# Reading an antibody interface: one target, one change at a time

The antibody covers a patch of its target built from loops, strands and short helical stretches. The patch is strongly acidic, with a few greasy and aromatic residues set among the charges. The target is a DUF2442 domain-containing protein from Cellvibrio sp. PSBB006.

No laboratory measurements are used here: structures and binding outcomes alike are computed predictions.

Target sequence: MPELSVKKAKHIKSHILDIEFSDGEHRLVDFAPFIFSVGHPDYERYKSESGFLTFKIEDGNLNWDDYTMIFPVEDLYSGKLAR

Starting antibody, heavy then light variable domain: VH: DVQLQESGPSLVKPSQTLSLTCSVTGDSITSKLWSWIRKFPGNRLEYMGYVSKYGGGYYNPSLKSRISITRDTSKNQYYLDLNSVTTEDTATYYCANRSLKYWGQGTLVTVSA VL: DIVLTQSPATLSVTPGNSVSLSCRASQSVRRLLHWYQQKSHESPRLLIKFASNLVSGIPSRFSGSGSGTDFTLSINSVETEDFGMYFCQQFYQHLITFGGGTKLEIK

Modelled complex:
């Protein structure tokens, strides 16, 4: 089995994405607990829904602004985004 | 394709400010986050920081009070200013994007009296 | 800061033989680790993304493996153009750090 990767991500509401993974599984992932608790200035724009939705799927992962915000795929799969 | 080219002095005296320019072609400076990296004699690489696509900067804590990374969108360039240099700042300086996919050729800067 | 320790510092190999280069992180970086090659007088060249994803255009004799804290770059049947420096780099934390490098040289 190749490494687990993100295939699709659909916005549900607020900071919640329905993420389809390479194994066919779907996970609803809420990014708000991470985004609102991290203190880095470059993450402030992701507190707005419009800023949050700028992500792209690249290299089998969700990528905000050229690696400014990126999560391990396994953390997206488990829904545990704390660092 | 995105291309980056460093320019600036090759020799800087101790206590002065090291100032470098990175010229970006093939992409708008506002489309990405742009980094500076340096390689010391002995091949150690150090990530110095970036200027965000929104104009703010992020800096390696080891350099925090000495470093400034800025940009000029009209020239499609971004800049490194490193204050109060010592001989320990002698290195090859590279510009690159945040994900370190695109690199400039590098420019050697020697800090010497 | 996450410290990446590469070993060995220098690896001597006869062309045609296979090698493995080690990178160990002071804490888990999951798979948020890249490998670079740097030849004399050149800028670093990205080889492997996310621990194991071979970059388009890089020869298939290169491969990467590992996750967490222990990572390996493997080169099957080393060719003369492969000699140079190899660096691992993590981007799990906002501050990017690099390993100290492994010099691959002809035996």
């Amino acid at each position: 089995m190749p490494e687990l990767s993100v295939k699709k991500a659909k916005h549900i509401k607020s900071h919640i994405l329905d993420i389809e993974f390479s194994d066919g599984e779907h996970r609803l992932v809420d990014f708000a607990p991470f985004i609102f608790s991290v203190g880095h200035p470059d993450y402030e724009r992701y507190k707005s829904e419009s800023g949050f939705l700028t992500f792209k799927i690249e290299d089998g992962n969700l990528n905000w602004d050229d690696y400014t915000m990126i999560f391990p795929v396994e953390d997206l799969y488990s829904g545990k985004l704390a660092r | 394709d995105v291309q980056l080219q460093e320019s600036g002095p090759s020799l800087v005296k101790p206590s002065q400010t090291l100032s470098l320019t990175c010229s970006v072609t093939g992409d708008s400076i506002t489309s990405k986050l742009w980094s500076w990296i340096r390689k010391f004699p002995g091949n150690r690489l150090e990530y110095m920081g970036y200027v965000s696509k929104y104009g703010g900067g992020y800096y390696n804590p080891s350099l925090k009070s000495r470093i400034s990374i800025t940009r000029d969108t009209s020239k499609n360039q971004y800049y490194l200013d490193l204050n109060s240099v010592t001989t320990e700042d002698t290195a090859t300086y590279y510009c690159a994007n945040r994900s370190l996919k695109y690199w400039g050729q590098g420019t050697l800067v020697t800090v010497s009296a | 800061d996450i410290v990446l320790t590469q070993s060995p510092a220098t690896l001597s190999v006869t062309p045609g033989n296979s090698v493995s280069l080690s990178c160990r992180a002071s804490q888990s970086v999951r798979r948020l680790l890249h490998w670079y090659q740097q030849k004399s007088h050149e800028s670093p060249r990205l080889l492997i993304k996310f621990a194991s994803n071979l970059v388009s255009g890089i020869p298939s004799r290169f491969s990467g493996s590992g996750s967490g804290t222990d990572f390996t770059l493997s080169i099957n049947s080393v060719e003369t153009e492969d000699f140079g420096m190899y660096f691992c780099q993590q981007f799990y934390q906002h501050l990017i750090t690099f390993g100290g490098g492994t010099k691959l040289e002809i035996k």

HC is the antibody's heavy chain and LC its light chain; numbers run sequentially along each chain. In the starting model, HC K53 forms a salt bridge with target D65, and HC Y50 hydrogen-bonds to target D42. HC Y54 meets target R45, while HC S99 and its neighbors in CDR-H3 reach target D66 and Y67. On the light chain, R30 pairs with target D75, R31 with target E3 and K49 with target D59. LC F50 and F91 cover target Y67 and I70, LC L32 and Y92 rest on target P72, and LC H94 meets target H40 and Y43.

Each round tests a change on the best design so far, which we call the baseline. Try to answer each question before reading on.

## Round 1: LC L32T + LC Y92K

Classify the LC L32T + LC Y92K variant as affinity-enhancing, affinity-reducing, or neutral toward the target.

Affinity-reducing, by a large predicted margin, so the baseline stays as it is. LC L32 in CDR-L1 and LC Y92 in CDR-L3 both rest on target P72. Neither the threonine nor the lysine keeps a steady contact with the target. A likely reason is that small polar or charged side chains cover a proline less well than leucine and tyrosine do. The two changes come together, so we can't divide the blame.

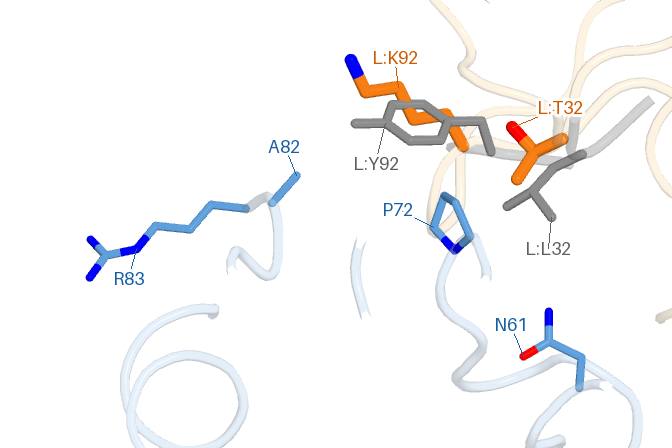
LC L32T + LC Y92K, with the old side chains in gray, the new ones in orange and target residues N61, P72, A82 and R83 in blue. Here and below, any dashes link polar atoms that lie close in one sampled model; the text follows the consensus of the predictions, so the two can differ.

## Round 2: LC R30I

If LC R30I were adopted, would it be worth keeping for binding purposes?

No, predicted binding declines sharply with it, and the baseline is unchanged. LC R30 sits in CDR-L1, touching target P72 and E74 and forming a salt bridge with target D75. Isoleucine keeps only the P72 contact. Nearby, LC R31 picks up a salt bridge with target E74, but LC H34 loses its packing against target Y67 and LC H94 its hydrogen bond to target H40. Isoleucine probably suits this spot poorly because it offers two acidic residues neither charge nor a polar group.

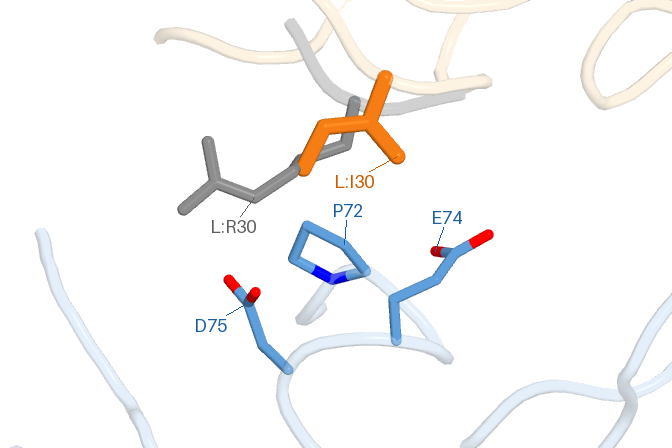
LC R30I beside target residues P72, E74 and D75.

## Round 3: LC F50I

Is the LC F50I variant going to bind the target worse?

Yes, much worse according to the prediction, so the baseline holds. LC F50, in CDR-L2, lies against target D59, Y67 and I70. Isoleucine touches target Y67 and N61 instead, giving up D59 and I70. The hydrogen bond from LC H34 to target Y67 also disappears, and HC K53 ends up near target R45, a like charge. The simplest inference is that isoleucine, smaller and without a ring, covers less of this patch than phenylalanine.

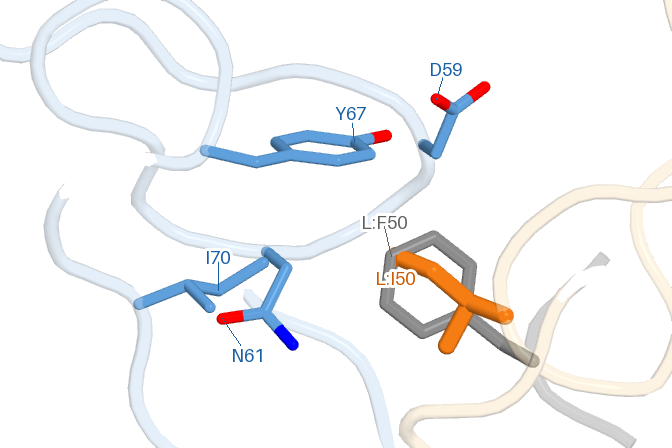
LC F50I with target residues D59, N61, Y67 and I70.

## Round 4: HC S99K + LC K49Y

After HC S99K + LC K49Y, how well does this binder bind?

Probably far less well than before, on the computed evidence; the baseline stays put. HC S99, in CDR-H3, hydrogen-bonds to target D66 and rests on target Y67. LC K49, a framework residue, forms a salt bridge with target D59. For the changed pair, the model gives no placement we can trust, so the new contacts can't explain the result. We do know that the tyrosine removes a positive charge that faced an acid, but not which change does the harm.

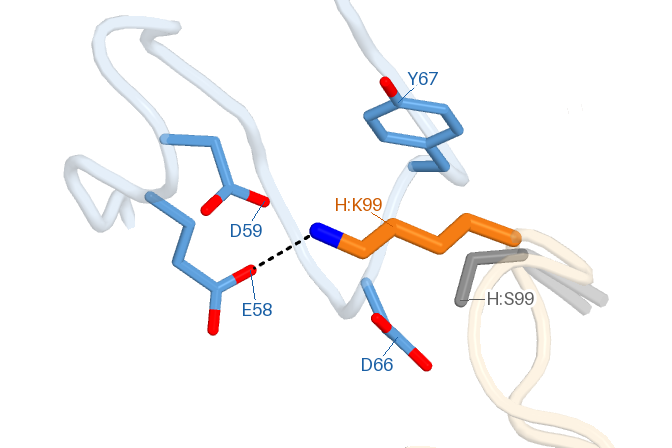
HC S99K near target residues E58, D59, D66 and Y67.

## Round 5: HC Y54E + LC N53K

What's the likely effect of HC Y54E + LC N53K?

Likely a gain in binding, as modelled, and the pair becomes the new baseline. HC Y54, in CDR-H2, hydrogen-bonds to target R45 and rests on it; glutamate replaces that with a salt bridge. LC N53, in CDR-L2, only grazes target D59, whereas lysine lies against it. Both changes place a charge beside its opposite, which plausibly helps. There are side effects too: HC S99 gains contact with target D66, while HC L33 lets go of target T68. The pair is tested together, so neither change earns the credit alone.

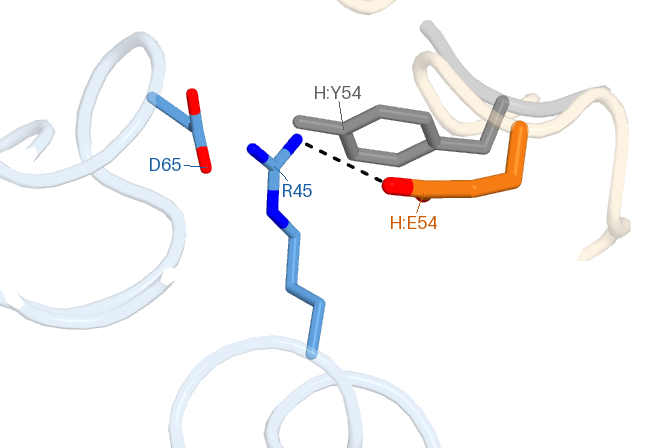
HC Y54E with target residues R45 and D65.

## Round 6: LC R30N + LC Y92W

Classify the LC R30N + LC Y92W variant as affinity-enhancing, affinity-reducing, or neutral toward the target.

Affinity-reducing, with a large predicted drop, so the round 5 baseline stands. At LC 30, asparagine still touches target P72 but loses the salt bridge with target D75. At LC 92, tryptophan actually adds contacts, reaching target A82 and hydrogen-bonding to the backbone of target R83. Across the interface, HC N97, R98 and S99 each lose a hydrogen bond to target D66. Those losses may outweigh the local gains of the tryptophan, though the pair doesn't show which change is responsible.

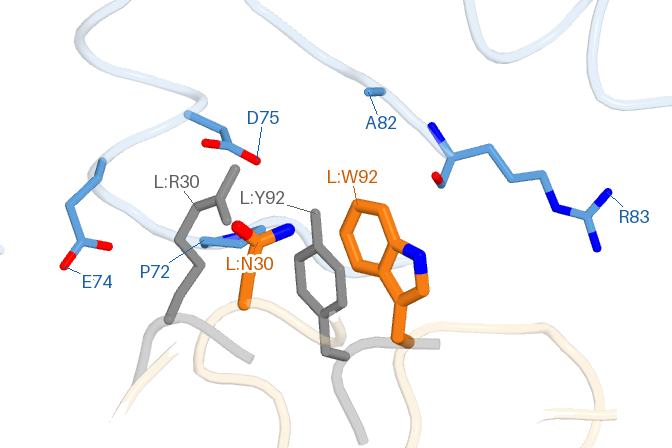
LC R30N + LC Y92W with target residues P72, E74, D75, A82 and R83.

## Round 7: HC S52N + LC R30Y

If HC S52N + LC R30Y were adopted, would it be worth keeping for binding purposes?

Not especially; predicted binding barely changes, and the baseline is kept. HC S52, in CDR-H2, only brushes target D42, while asparagine hydrogen-bonds to it. LC Y30 stays on target P72 but gives up the salt bridge with target D75. LC L32 and H94 gain contacts with target I70 and T68, as HC R98 and S99 lose hydrogen bonds to target D66. Gains and losses may roughly cancel, but the pair can't tell us how much each change contributes.

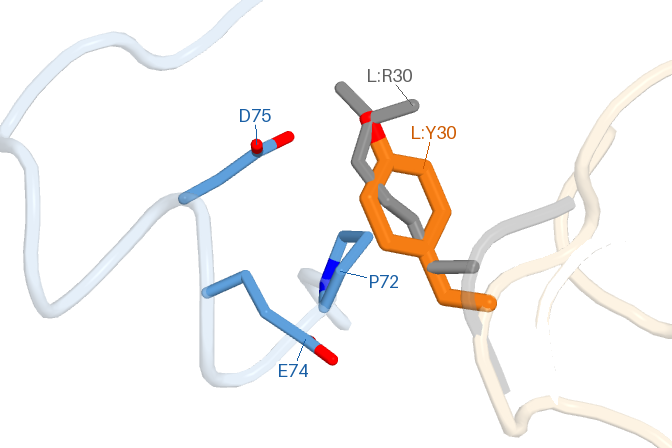
LC R30Y beside target residues P72, E74 and D75.

## Round 8: LC H94P

Is the LC H94P variant going to bind the target worse?

No, about equally well by prediction, and the baseline doesn't move. LC H94, in CDR-L3, hydrogen-bonds to target H40 and rests on H40 and Y43. Proline loses the hydrogen bond but still covers both residues and touches target D42 as well. Elsewhere, HC R98 gains a hydrogen bond to target T68, while three CDR-H3 hydrogen bonds to target D66 vanish. The retained packing may be why so little changes.

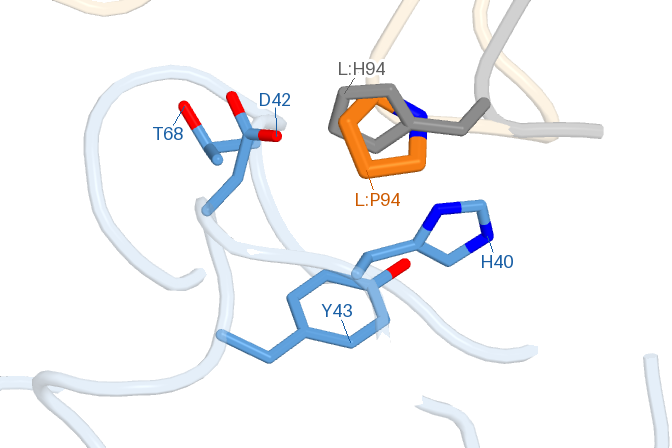
LC H94P with target residues H40, D42, Y43 and T68.

## Round 9: LC F50Y + LC H94K

After LC F50Y + LC H94K, how well does this binder bind?

Probably about as well as before, in the model's estimate, so the baseline remains. LC Y50 keeps every contact of the phenylalanine, with target D59, N61, Y67 and I70, and adds a hydrogen bond to Y67. LC K94 drops target Y43 and the hydrogen bond to target H40, but forms a salt bridge with target D42. HC S99 also loses its packing against target D66. Tyrosine keeps the aromatic ring, which probably helps it hold the same ground.

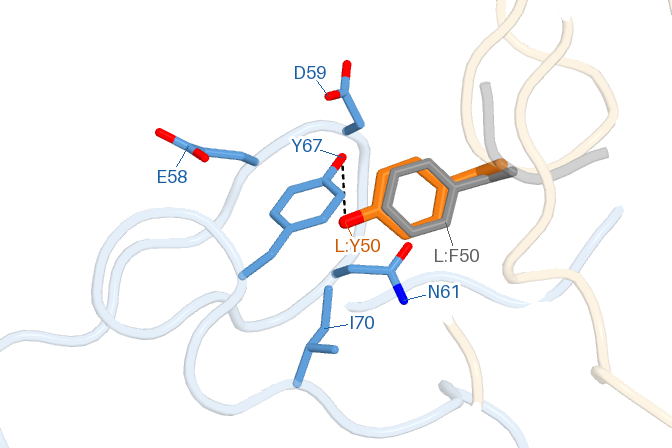
LC F50Y with target residues E58, D59, N61, Y67 and I70.

## Round 10: HC Y58H + LC R30H

What's the likely effect of HC Y58H + LC R30H?

Likely no real change in predicted binding, and the baseline carries on. HC Y58, in CDR-H2, rests on target P41 and D42. Histidine gives up P41 and hydrogen-bonds to D42. LC H30 keeps target P72 but not the salt bridge with target D75. In CDR-H3, HC R98 finds target T68 as several hydrogen bonds to target D66 disappear. One polar contact may make up for another here, though the contacts alone don't settle it.

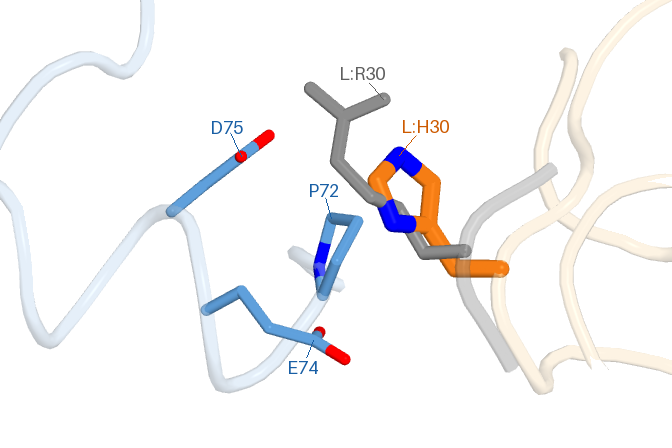
LC R30H beside target residues P72, E74 and D75.

## Round 11: HC S99K

Classify the HC S99K variant as affinity-enhancing, affinity-reducing, or neutral toward the target.

Affinity-enhancing, according to the prediction, and HC S99K joins HC Y54E and LC N53K in the new baseline. Serine's hydrogen bonds to target D66 go, but lysine still rests on D66 and Y67 and forms a salt bridge with target E58. That new charge pairing is the likeliest source of the gain. It comes at a price: HC K53 loses its salt bridge with target D65 and sits near target K56, a like charge.

The same lysine appears in round 4, alongside LC K49Y, with a very different result. That casts suspicion on the LC change, but the baseline differs too, so the comparison isn't clean.

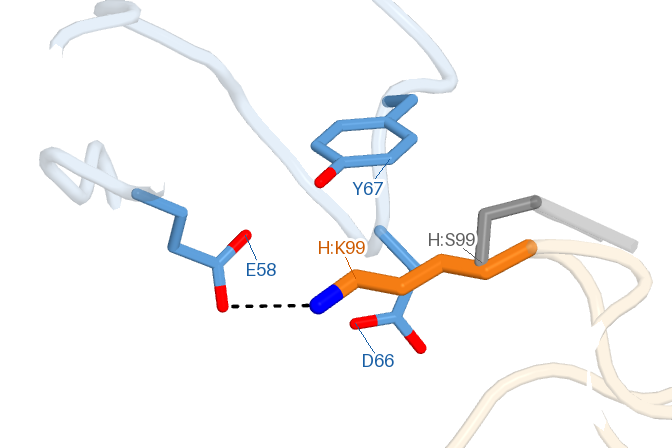
HC S99K with target residues E58, D66 and Y67.

## Round 12: LC R30H

If LC R30H were adopted, would it be worth keeping for binding purposes?

Not especially; binding is expected to stay about level, and the baseline is unchanged. Now histidine is tested alone. It touches target P72 and E74 as arginine does, swapping the salt bridge with target D75 for a hydrogen bond to E74. LC L32 slips off target P72. Keeping a polar link to this acidic corner may be enough to hold binding steady.

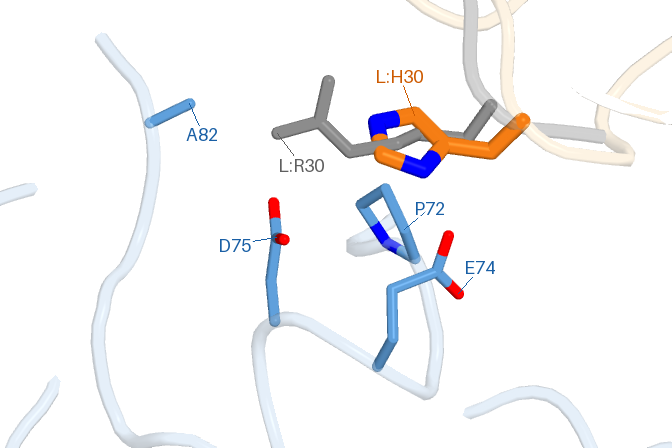
LC R30H with target residues P72, E74, D75 and A82.

## Round 13: LC R30Y

Is the LC R30Y variant going to bind the target worse?

No, about equally by the model's reckoning, so we keep the baseline. Tyrosine, also alone this time, rests on target P72 and D75 but has no salt bridge. As with histidine, LC L32 loses its contact with target P72. The arginine's charge therefore doesn't look essential by itself; a polar side chain with a ring may cover enough of the same surface.

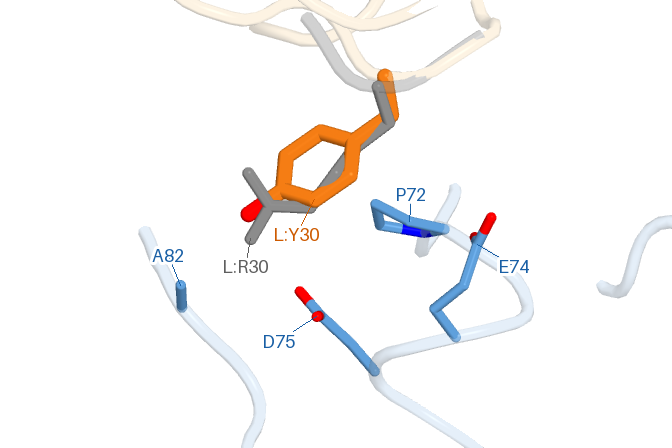
LC R30Y with target residues P72, E74, D75 and A82.

## Round 14: HC L33F + LC F91N

After HC L33F + LC F91N, how well does this binder bind?

Probably about as well as before, as computed, and the baseline stays. HC L33, in CDR-H1, rests on target D65 and D66. Phenylalanine trades D66 for target R45 and T68. LC F91, in CDR-L3, covers target Y67 and I70, which asparagine only grazes. HC K53 also regains its salt bridge with target D65. Wider contact on the heavy chain may offset thinner contact on the light chain, but the paired test can't confirm that.

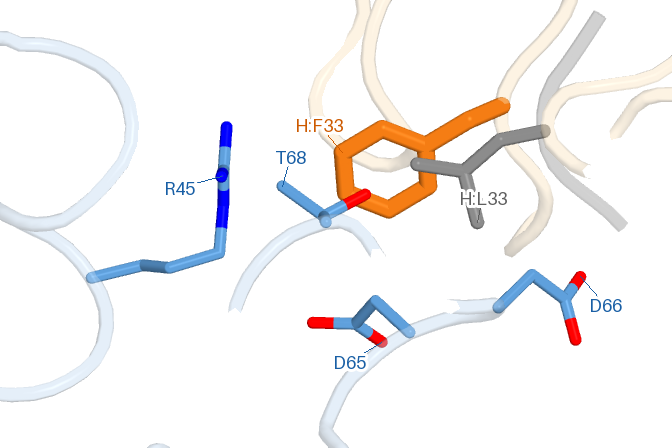
HC L33F with target residues R45, D65, D66 and T68.

## Round 15: HC Y50W + LC F50Y

What's the likely effect of HC Y50W + LC F50Y?

Likely a large loss in predicted binding, so the baseline remains in place. HC Y50, in CDR-H2, hydrogen-bonds to target D42 and rests on it. Tryptophan abandons D42 for target T68, and HC Y58 loses target P41. LC Y50 keeps target D59 and N61 but not Y67 or I70. Losing the polar contact with D42 probably matters, although the light-chain change clouds the reading.

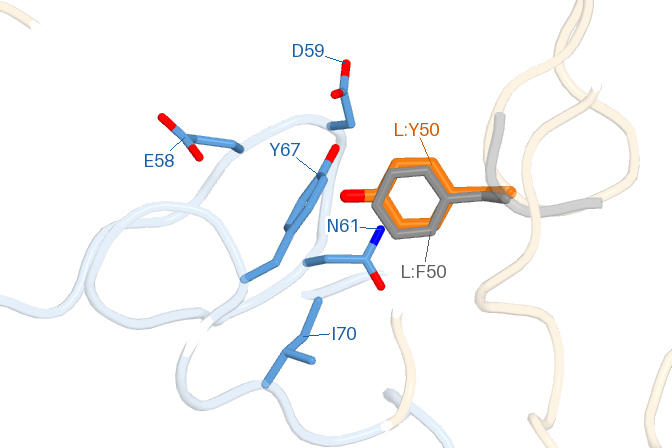
LC F50Y with target residues E58, D59, N61, Y67 and I70.

## Round 16: HC K32M + LC F50Y

Classify the HC K32M + LC F50Y variant as affinity-enhancing, affinity-reducing, or neutral toward the target.

Affinity-reducing in the prediction, though not drastically, and the baseline is kept. HC K32, in CDR-H1, only skims target D66, and methionine does the same. LC Y50 retains target D59, N61 and I70 but loses Y67. HC Y50 and LC L32 also lose packing, against target D42 and I70 respectively. Removing a positive charge near an acid may contribute, but the contacts don't separate the two changes.

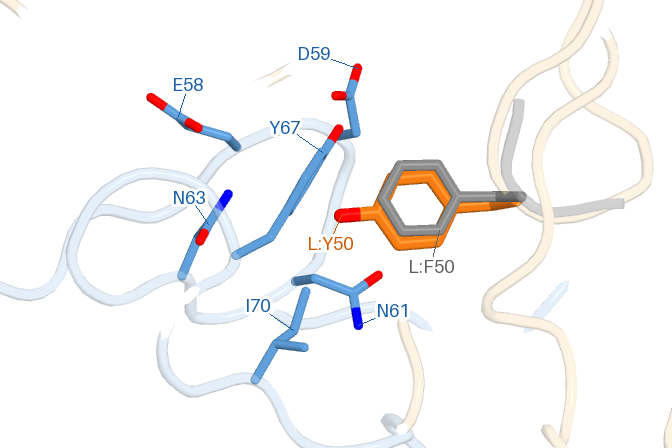
LC F50Y with target residues E58, D59, N61, N63, Y67 and I70.

## Round 17: HC L33I + LC F91L

If HC L33I + LC F91L were adopted, would it be worth keeping for binding purposes?

Yes, predicted binding improves with it, and both changes enter the baseline. The local contacts don't make this obvious. HC I33 keeps target D65 but loses D66, and LC L91 keeps target Y67 but loses I70. The visible gain is in CDR-L2, where LC S52 hydrogen-bonds to target E3. LC K53 rests on target D59 again while losing a hydrogen bond to its backbone. The new polar contact may help, but much of the gain remains unexplained, as does each change's share.

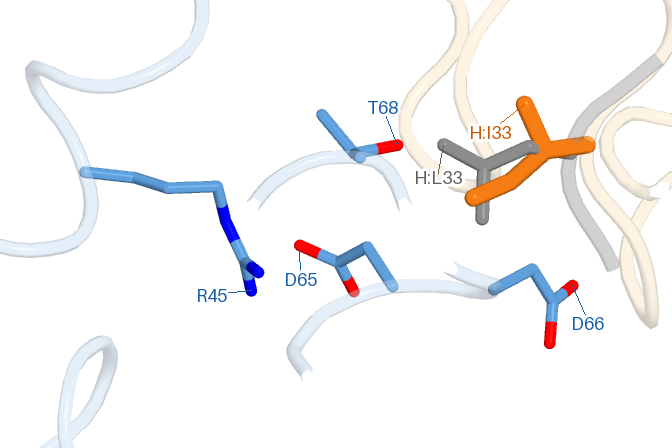
HC L33I with target residues R45, D65, D66 and T68.

## Round 18: LC R31L + LC L32P

Is the LC R31L + LC L32P variant going to bind the target worse?

Yes, far worse by prediction, so the baseline stands. LC R31, in CDR-L1, forms a salt bridge with target E3 and hydrogen-bonds to the backbone of target L4. Leucine gives up both and settles on target I70 and P72. LC L32 covers those same two residues, but proline only grazes I70 and Y67. LC S52 loses its hydrogen bond to target E3 as well, even as HC K53 recovers its salt bridge with target D65. Replacing a charged side chain with a greasy one opposite an acid is a plausible cause, though LC L32P may share it.

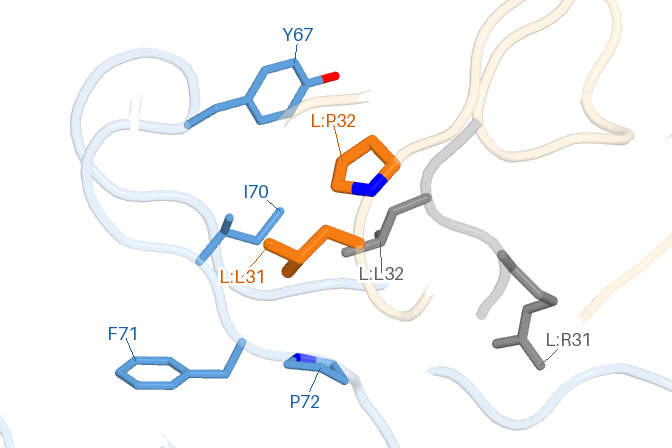
LC R31L + LC L32P, with the old binder laid onto the new pose, near target residues Y67, I70, F71 and P72.

## The overall best design

The best design is the baseline from round 17. It carries HC L33I, Y54E and S99K with LC N53K and F91L, and its predicted binding is far better than that of the starting antibody.

Best design, heavy then light variable domain: VH: DVQLQESGPSLVKPSQTLSLTCSVTGDSITSKIWSWIRKFPGNRLEYMGYVSKEGGGYYNPSLKSRISITRDTSKNQYYLDLNSVTTEDTATYYCANRKLKYWGQGTLVTVSA VL: DIVLTQSPATLSVTPGNSVSLSCRASQSVRRLLHWYQQKSHESPRLLIKFASKLVSGIPSRFSGSGSGTDFTLSINSVETEDFGMYFCQQLYQHLITFGGGTKLEIK

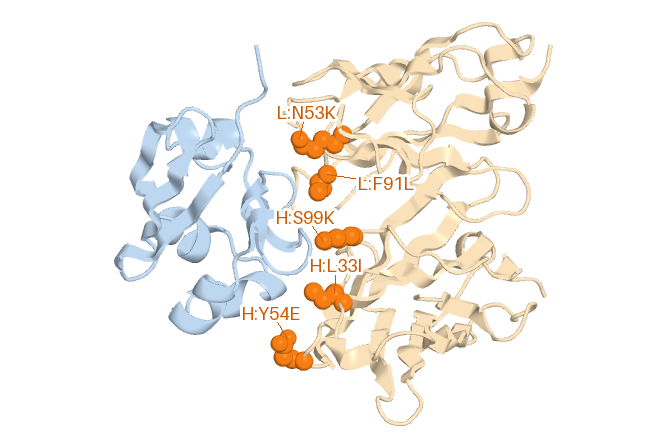
The whole final complex, with the target in pale blue, the binder in pale orange and the side chains that differ from the start shown as orange spheres.

## What this target wants from a binder

The predictions favor positive side chains facing the target's acids. LC R31 reaches target E3, LC K49 reaches D59 and HC K99 reaches E58. Lysine at HC 99 has the clearest support, since it gains when tested alone. The cases for keeping LC R31 and K49 rest on paired changes. Where the target itself is positive, at R45, an acid at HC 54 looks suitable, though it is tested only alongside LC N53K.

LC 30 is more forgiving. Arginine, histidine and tyrosine come out about level, while isoleucine is much worse; asparagine fares badly too, but only alongside LC Y92W.

The middle of the patch, around target Y67, I70 and P72, wants good coverage. At LC 50, phenylalanine is the safest choice: isoleucine is much worse, and tyrosine ranges from neutral to harmful depending on its partner. LC L32 and Y92 look worth keeping, although every test of them is paired. HC 33 and LC 91 accept some variety, with isoleucine and leucine the favored pair.

At target D42, tyrosine at HC 50 looks better than tryptophan, with the same caution about pairing. LC 94 tolerates proline, and lysine too when paired with LC F50Y.

What to avoid, then, is a greasy side chain facing the acids, a small or polar one over P72, and the loss of the ring at LC 50. It also pays to look beyond the changed residue, because contacts often shift across the interface, and a fine-looking local contact, like that of LC Y92W, doesn't guarantee a better prediction.